The binder, a nanobody, covers a largely hydrophobic patch of β-strands and the loops around it on a 3'-5' exonuclease from an unclassified Chryseobacterium. All structures here, and all judgements of whether binding rises, falls or holds, are computed rather than measured.

Target: MKTTENILIVDLEATCWKNRPPRGQESEIIEIGACIMNAKTGKISKNEGILVKPRHSKVSPFCTELTTLTQNMLDSEGILLDDAFDILRAEYDSEELTWASYGNYDLNMLQNQARRFYLDYPMSDDHINVKTLFG

Starting binder: QVQLVEYGGGSVQAGGYLRLSCVASGSTYPPLWSGWYRQAPGKERELVASITADDSTDYADSVKGRFTISRDNAKNTVYLQMNSLKPEDTAVYYCAAIFPKGPFPDYWGQGTQVTVSS

In silico complex, binder last:
């Protein structure tokens, strides 16, 4: 593994439901938590939440309980997923940096959302799944 | 929530050794990055050793070859083995960690005193 000096850390939130999603809805990214960490010093920069407006789903009360995000917040402040991917590329150097998440959920969600919306995948091939590195 | 607690500090003669432990509690996520800092009286806090989730390590020049950072995932513990101790190593030692869960706060222990007498 070739780890870059800086690591992009990602933690996603998505629309979700207590049980099954309503007909015609499935999980979509609604927040991309992102920061850059220096691998040697642990120094964090650009620690932000990028809000994303879901296109085909709504924020349920259950989802708000888990994420603190509301439909009104996303309607007013959320951007399109393609614009969020552009921010990852331009501001976080996402195609060049090693990136990390807990588990493969975030990797799978980014891949699935890119395919679903016909977007270019924004992350590098160099992914650290922190859950499995310790397992 | 997440708490880091340092153990293993104390007083030792120059040339001696100590092993510090940093035990994490309250986290369902292992850390992506762990580090040991030290602060001597009247000096700025400095990073002496770090370890990332892939076991990559880094050391301050002043401790290379004498200090070793390691971890034991089963015990949720990060260690600092300090050999060939010098009076200049006298400081309060702190552990810190970064977890891969937003909003990505820094977690710090309360510190443990290491005193090396000549």
């Amino acid at each position: 593994m070739k780890t870059t000096e800086n690591i992009l850390i990602v933690d996603l939130e998505a629309t979700c439901w207590k049980n099954r999603p309503p007909r015609g809805q499935e999980s979509e990214i609604i927040e991309i938590g992102a920061c850059i960490m220096n691998a040697k010093t642990g120094k964090i920069s650009k620690n932000e939440g990028i809000l994303v407006k879901p296109r085909h789903s709504k924020v349920s009360p259950f989802c708000t309980e888990l994420t603190t995000l509301t439909q009104n917040m996303l309607d007013s402040e959320g951007i399109l997923l393609d614009d969020a991917f552009d921010i990852l590329r331009a501001e976080y150097d996402s195609e060049e940096l090693t990136w990390a998440s807990y588990g493969n959920y975030d990797l799978n969600m980014l891949q699935n959302q890119a395919r679903r919306f016909y977007l270019d995948y924004p992350m590098s091939d160099d992914h650290i799944n922190v859950k499995t590195l310790f397992g | 929530q997440v708490q880091l607690v340092e153990y293993g500090g104390g007083s030792v003669q120059a040339g001696g050794y100590l092993r510090l432990s940093c035990v994490a509690s309250g986290s369902t996520y292992p850390p992506l990055w762990s580090g040991w800092y030290r602060q001597a009286p009247g000096k700025e806090r400095e990073l002496v050793a770090s370890i990332t989730a892939d076991d990559s390590t880094d050391y301050a020049d002043s401790v290379k070859g004498r200090f070793t950072i390691s971890r034991d995932n089963a015990k949720n513990t990060v260690y600092l083995q300090m050999n060939s101790l010098k009076p200049e190593d006298t400081a309060v030692y702190y552990c810190a960690a970064i977890f891969p869960k937003g909003p990505f706060p820094d977690y710090w222990g309360q510190g443990t005193q290491v005193t090396v007498s000549s």

Numbering is sequential along each chain, not by an antibody scheme. Binder residues L32, I98 and F104 rest on the strands, among target I9, C35, M37 and I44. Binder W33 lies along the target's A39–G42 turn, and binder K101 forms a salt bridge with target D11. Every mutation is in the binder, and each variant is compared with the reference, the best design so far.

## Variant 1: D58E+I98Y+P100I

If D58E+I98Y+P100I is applied, predicted binding drops sharply. In the reference, D58 touches target K40, I98 meets target M37 and I44, and P100 lies against target Y102 and V130. The variant cannot be placed reliably, and this comparison alone cannot apportion blame.

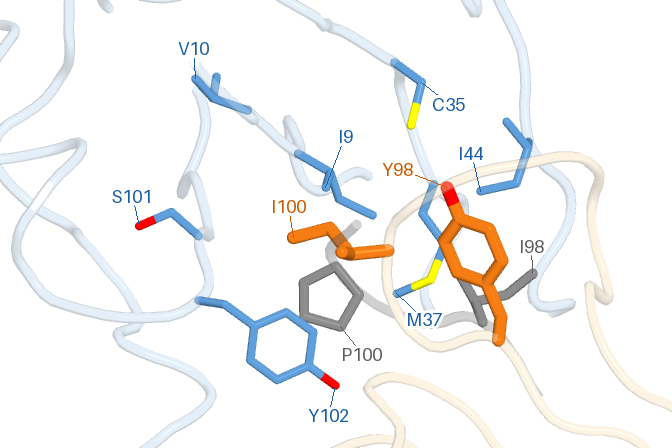
P100I and I98Y near target M37, I44 and Y102, with old side chains gray, new ones orange and target residues blue. Throughout, dashed lines are the polar contacts of just the one model drawn; some don't hold up in repeat predictions, and the text doesn't count them.

## Variant 2: P30K+L32N+A53V

There is reason to expect that P30K+L32N+A53V makes binding much weaker. P30 and A53 normally touch target F134, while L32 nestles among target I9, M37 and A100. No dependable complex emerges, plausibly because lysine and asparagine bring polar groups to a greasy surface.

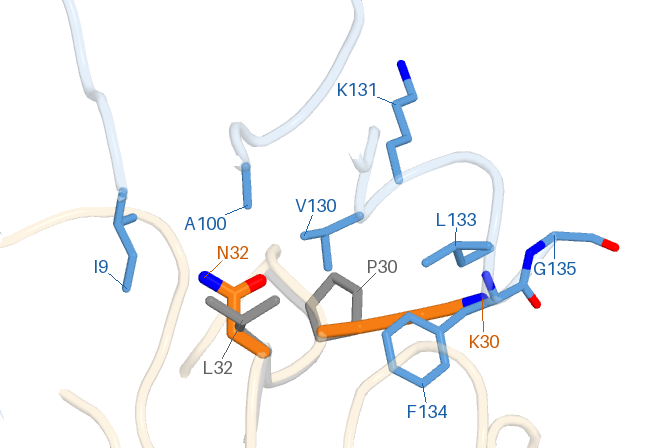
L32N and P30K, overlaid on the reference pose, near target I9, A100, V130 and F134.

## Variant 3: Y29F

If we introduce Y29F, we see steady predicted binding. Either ring leans on target Y102, suggesting that the hydroxyl adds little. The starting design remains the reference.

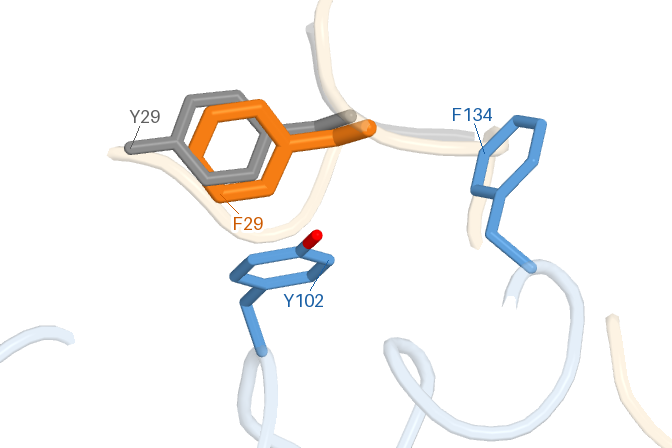
Y29F beside target Y102 and F134.

## Variant 4: W33N

The W33N variant is predicted to bind far less strongly. Tryptophan covers target M37, T41 and G42 and hydrogen-bonds to the backbone of A39 and K40. With asparagine, the binder finds no convincing placement. A small amide can make hydrogen bonds, but presumably cannot replace the indole's broad surface.

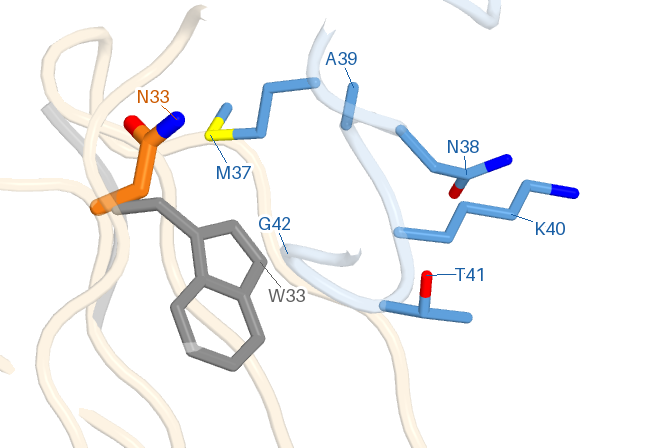
W33N, overlaid on the reference pose, along target M37 to G42.

## Variant 5: I98Y

The computed verdict on I98Y is greatly reduced binding. Isoleucine fits against target M37 and I44, where tyrosine may be too bulky, though no trustworthy structure confirms this. This mutation alone could account for variant 1.

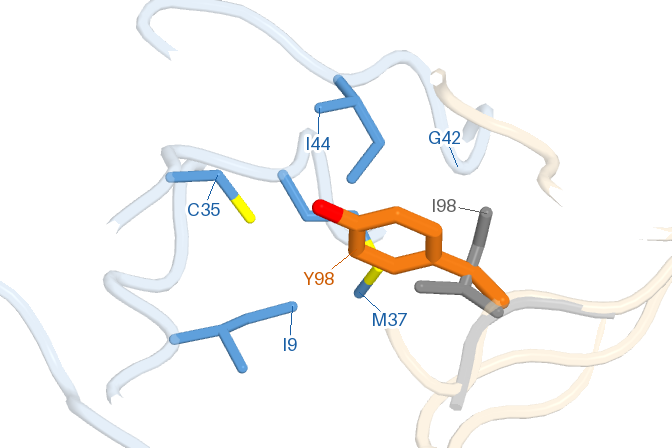
I98Y, overlaid on the reference pose, near target M37, G42 and I44.

## Variant 6: P30S+T52A+P100L

Introduce P30S+T52A+P100L and you get a steep decline in predicted binding. Both prolines originally contact target Y102 and V130, and T52 touches target A39. The new arrangement is uncertain. Proline restricts the backbone, so replacing two may cost loop shape as well as packing.

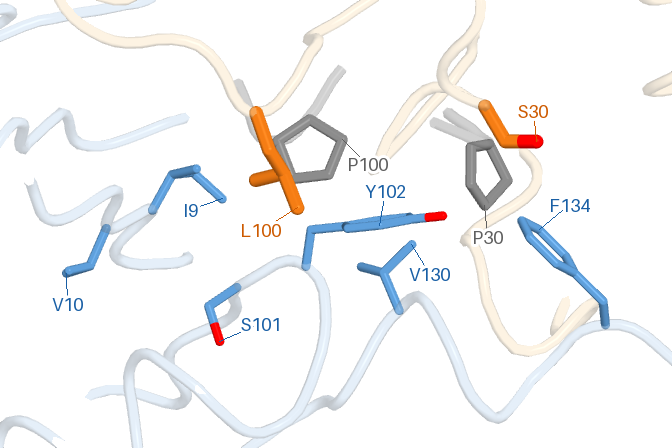
P100L and P30S near target Y102, V130 and F134.

## Variant 7: D58N

If D58N is applied, predicted binding goes up. Both side chains lie against target K40. Elsewhere, binder W33 gains packing with target A39 but loses its hydrogen bond to target K40, binder T52 eases away from target A39, and binder I98 reaches target G42. These small shifts do not clearly explain why removing a negative charge beside a lysine helps. D58N is carried forward as the reference.

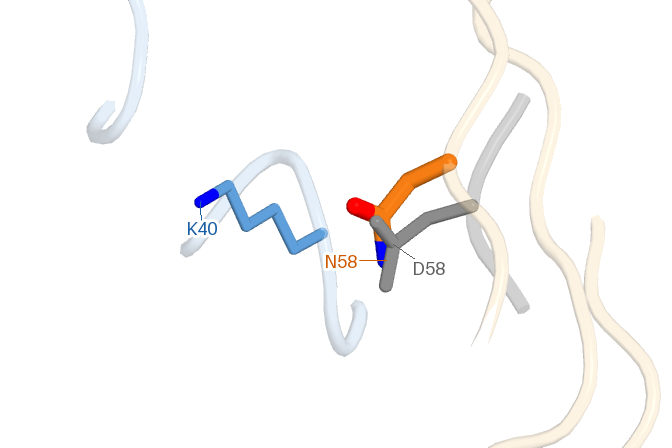
D58N beside target K40.

## Variant 8: T28I+Y29F+T52I

We can expect T28I+Y29F+T52I to make binding stronger. In the current reference, T28 makes a backbone hydrogen bond to target T132, whereas I28 only grazes the target. F29 keeps target Y102 and adds T132. T52 hardly reaches target A39, but I52 settles against both A39 and I7, and binder W33 regains its hydrogen bond to target K40.

Added hydrophobic packing at position 52 is a reasonable explanation, although that mutation is not tested alone. All three mutations join D58N in the new reference.

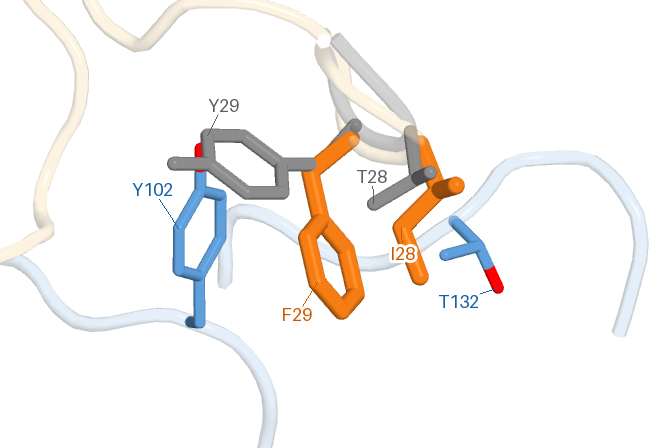
Y29F and T28I near target Y102 and T132.

## Variant 9: I52Y+P103F+F104Y

With I52Y+P103F+F104Y, we see much looser modelled binding. Besides I52, this alters P103, which makes a backbone hydrogen bond to target N47, and F104, which sits among target I9, D11, G33, A34, C35 and N47. All three replacements are larger, so crowding is plausible, but there is no reliable complex to inspect.

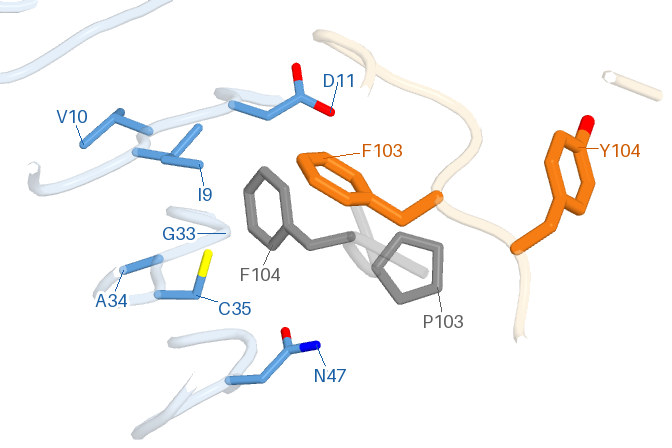
F104Y and P103F, overlaid on the reference pose, near target I9, D11, C35 and N47.

## Variant 10: N58E+I98V+F99Y

The N58E+I98V+F99Y variant is expected to bind about as strongly as the reference. E58 still touches target K40, and V98 keeps target M37 and I44 while adding G42. Y99 loses the contact F99 makes with target Y102, and binder F104 gains a backbone hydrogen bond to target N47. A smaller branched residue seems tolerable at 98, though opposing effects could cancel. The reference stays.

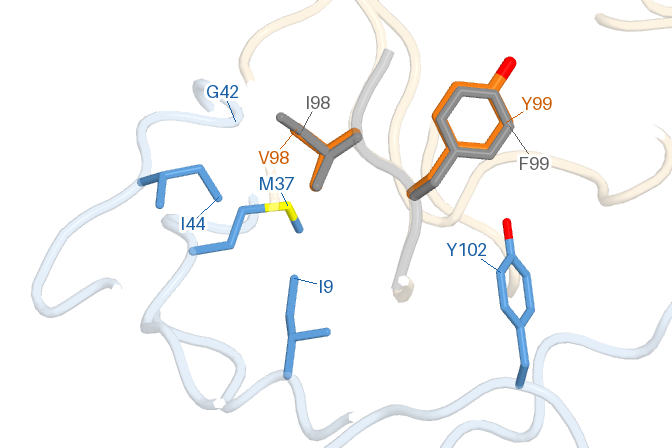
I98V and F99Y near target M37, G42, I44 and Y102.

## Variant 11: I52F

The verdict on I52F is much lower predicted binding. The ring retains target I7 and A39 and also reaches M37 and I128. Other contacts rearrange: binder P30 and R71 gain target F134, while binder F29, L32 and P100 lose target T132, A100 and S101, respectively. The larger residue may nudge the binder out of its best fit, so touching more residues need not help.

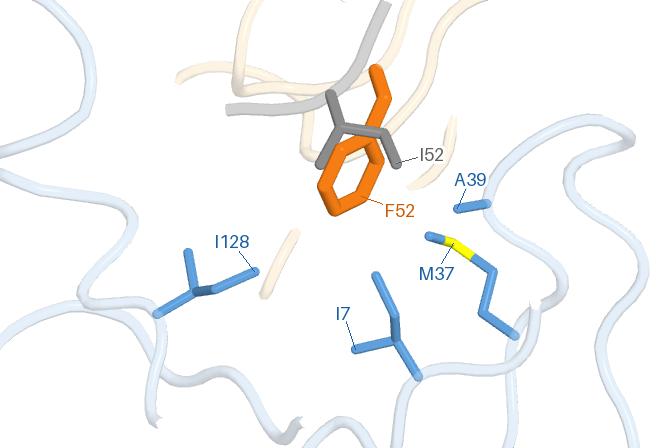
I52F among target I7, M37, A39 and I128.

## Variant 12: F29T+F99W+F104R

Introduce F29T+F99W+F104R and predicted binding declines. T29 hydrogen-bonds to target Y102, but W99 gives up that residue and merely brushes target V130. R104 leaves the phenylalanine's site, just skimming target N47, and the salt bridge from binder K101 to target D11 disappears. These last two losses are likely contributors, although no mutation is isolated.

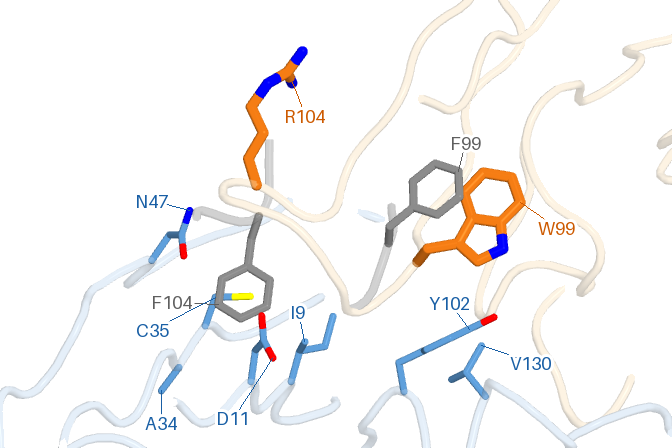
F104R and F99W near target D11, N47, Y102 and V130.

## Variant 13: I28T

If I28T is applied, computed binding stays about flat. Isoleucine only skims target T132 and F134, and threonine makes no lasting contact. Together with variant 3, this reversion points indirectly to T52I as the source of the gain in variant 8. The reference keeps I28.

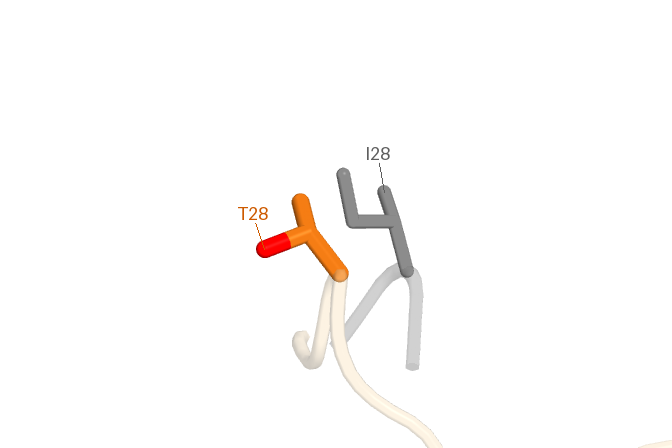
I28T, with no target residue close enough to draw.

## Variant 14: N58Y+K101I+F104H

There is reason to expect that N58Y+K101I+F104H weakens binding. Y58 stays against target K40. I101 still touches target Y102 but has no charge to pair with target D11, and H104 retains only a glancing contact with target N47. As in variant 12, the salt bridge and the phenylalanine's packing vanish together, so their costs cannot be separated.

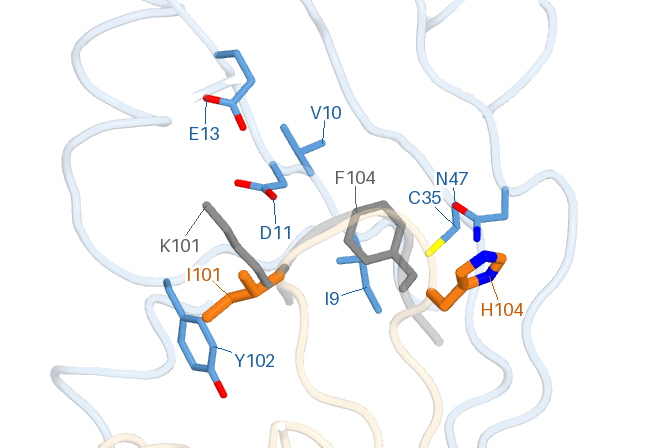
F104H and K101I near target I9, D11, N47 and Y102.

## Variant 15: F104I

If we introduce F104I, we see looser predicted binding. Isoleucine holds none of the ring's contacts, and gains elsewhere, such as binder P105 meeting target I44, apparently do not compensate. Here the salt bridge survives, so position 104 matters in its own right. Hydrophobicity alone seems insufficient without phenylalanine's reach and flat shape.

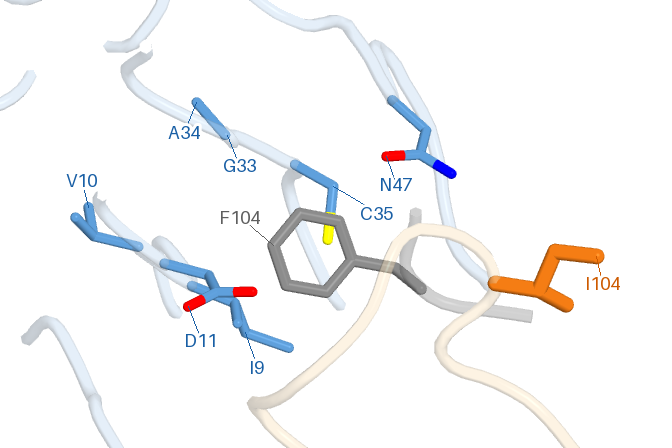
F104I near target I9, D11, G33, A34, C35 and N47.

## Variant 16: P31A+L32A+W33P

The P31A+L32A+W33P variant is predicted to bind far less strongly. P31 has little contact to lose, but L32 rests on target I9, M37, A100 and V130, and W33 spans the target's turn. No credible bound arrangement remains. Removing both large side chains probably strips away central packing, consistent with variants 2 and 4.

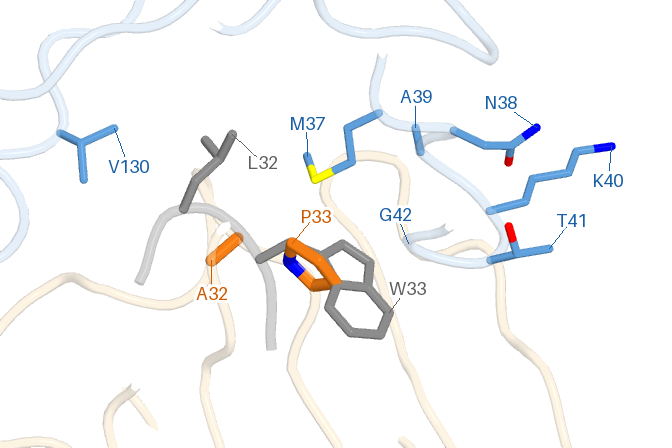
W33P and L32A, overlaid on the reference pose, near target M37 to G42 and V130.

## The resulting design

The best design is variant 8, which carries T28I+Y29F+T52I+D58N and is predicted to bind far better than the start, with a confidently modelled interface.

Final binder: QVQLVEYGGGSVQAGGYLRLSCVASGSIFPPLWSGWYRQAPGKERELVASIIADDSTNYADSVKGRFTISRDNAKNTVYLQMNSLKPEDTAVYYCAAIFPKGPFPDYWGQGTQVTVSS

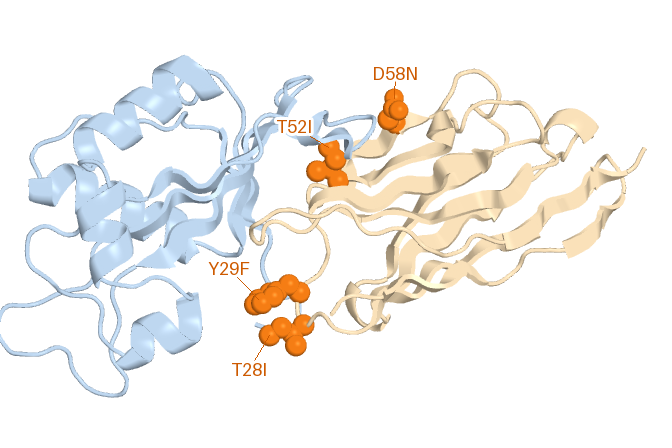
The final complex, with the target pale blue, the binder pale orange and side chains that differ from the start as orange spheres.

## What this target wants

The predictions favor a closely fitted hydrophobic core. The clearest needs are tryptophan at binder position 33, along the target's A39–G42 turn, and phenylalanine at 104, over the strands around target I9 and C35. Modest branched side chains suit the neighbouring sites: isoleucine at 52 against target I7 and A39, and isoleucine or perhaps valine at 98 against target M37 and I44.

Combined mutations also support, less directly, keeping binder L32, the prolines at 30 and 100, and K101 opposite target D11. At 58, asparagine is favored over aspartate, though glutamate appears tolerable, so charge alone is an unlikely reason. Position 28 accepts threonine or isoleucine, and 29 accepts tyrosine or phenylalanine.

The predictions argue against aromatic rings at 52 or 98, a small residue at 33, and exchanging F104 for a polar, charged or branched side chain.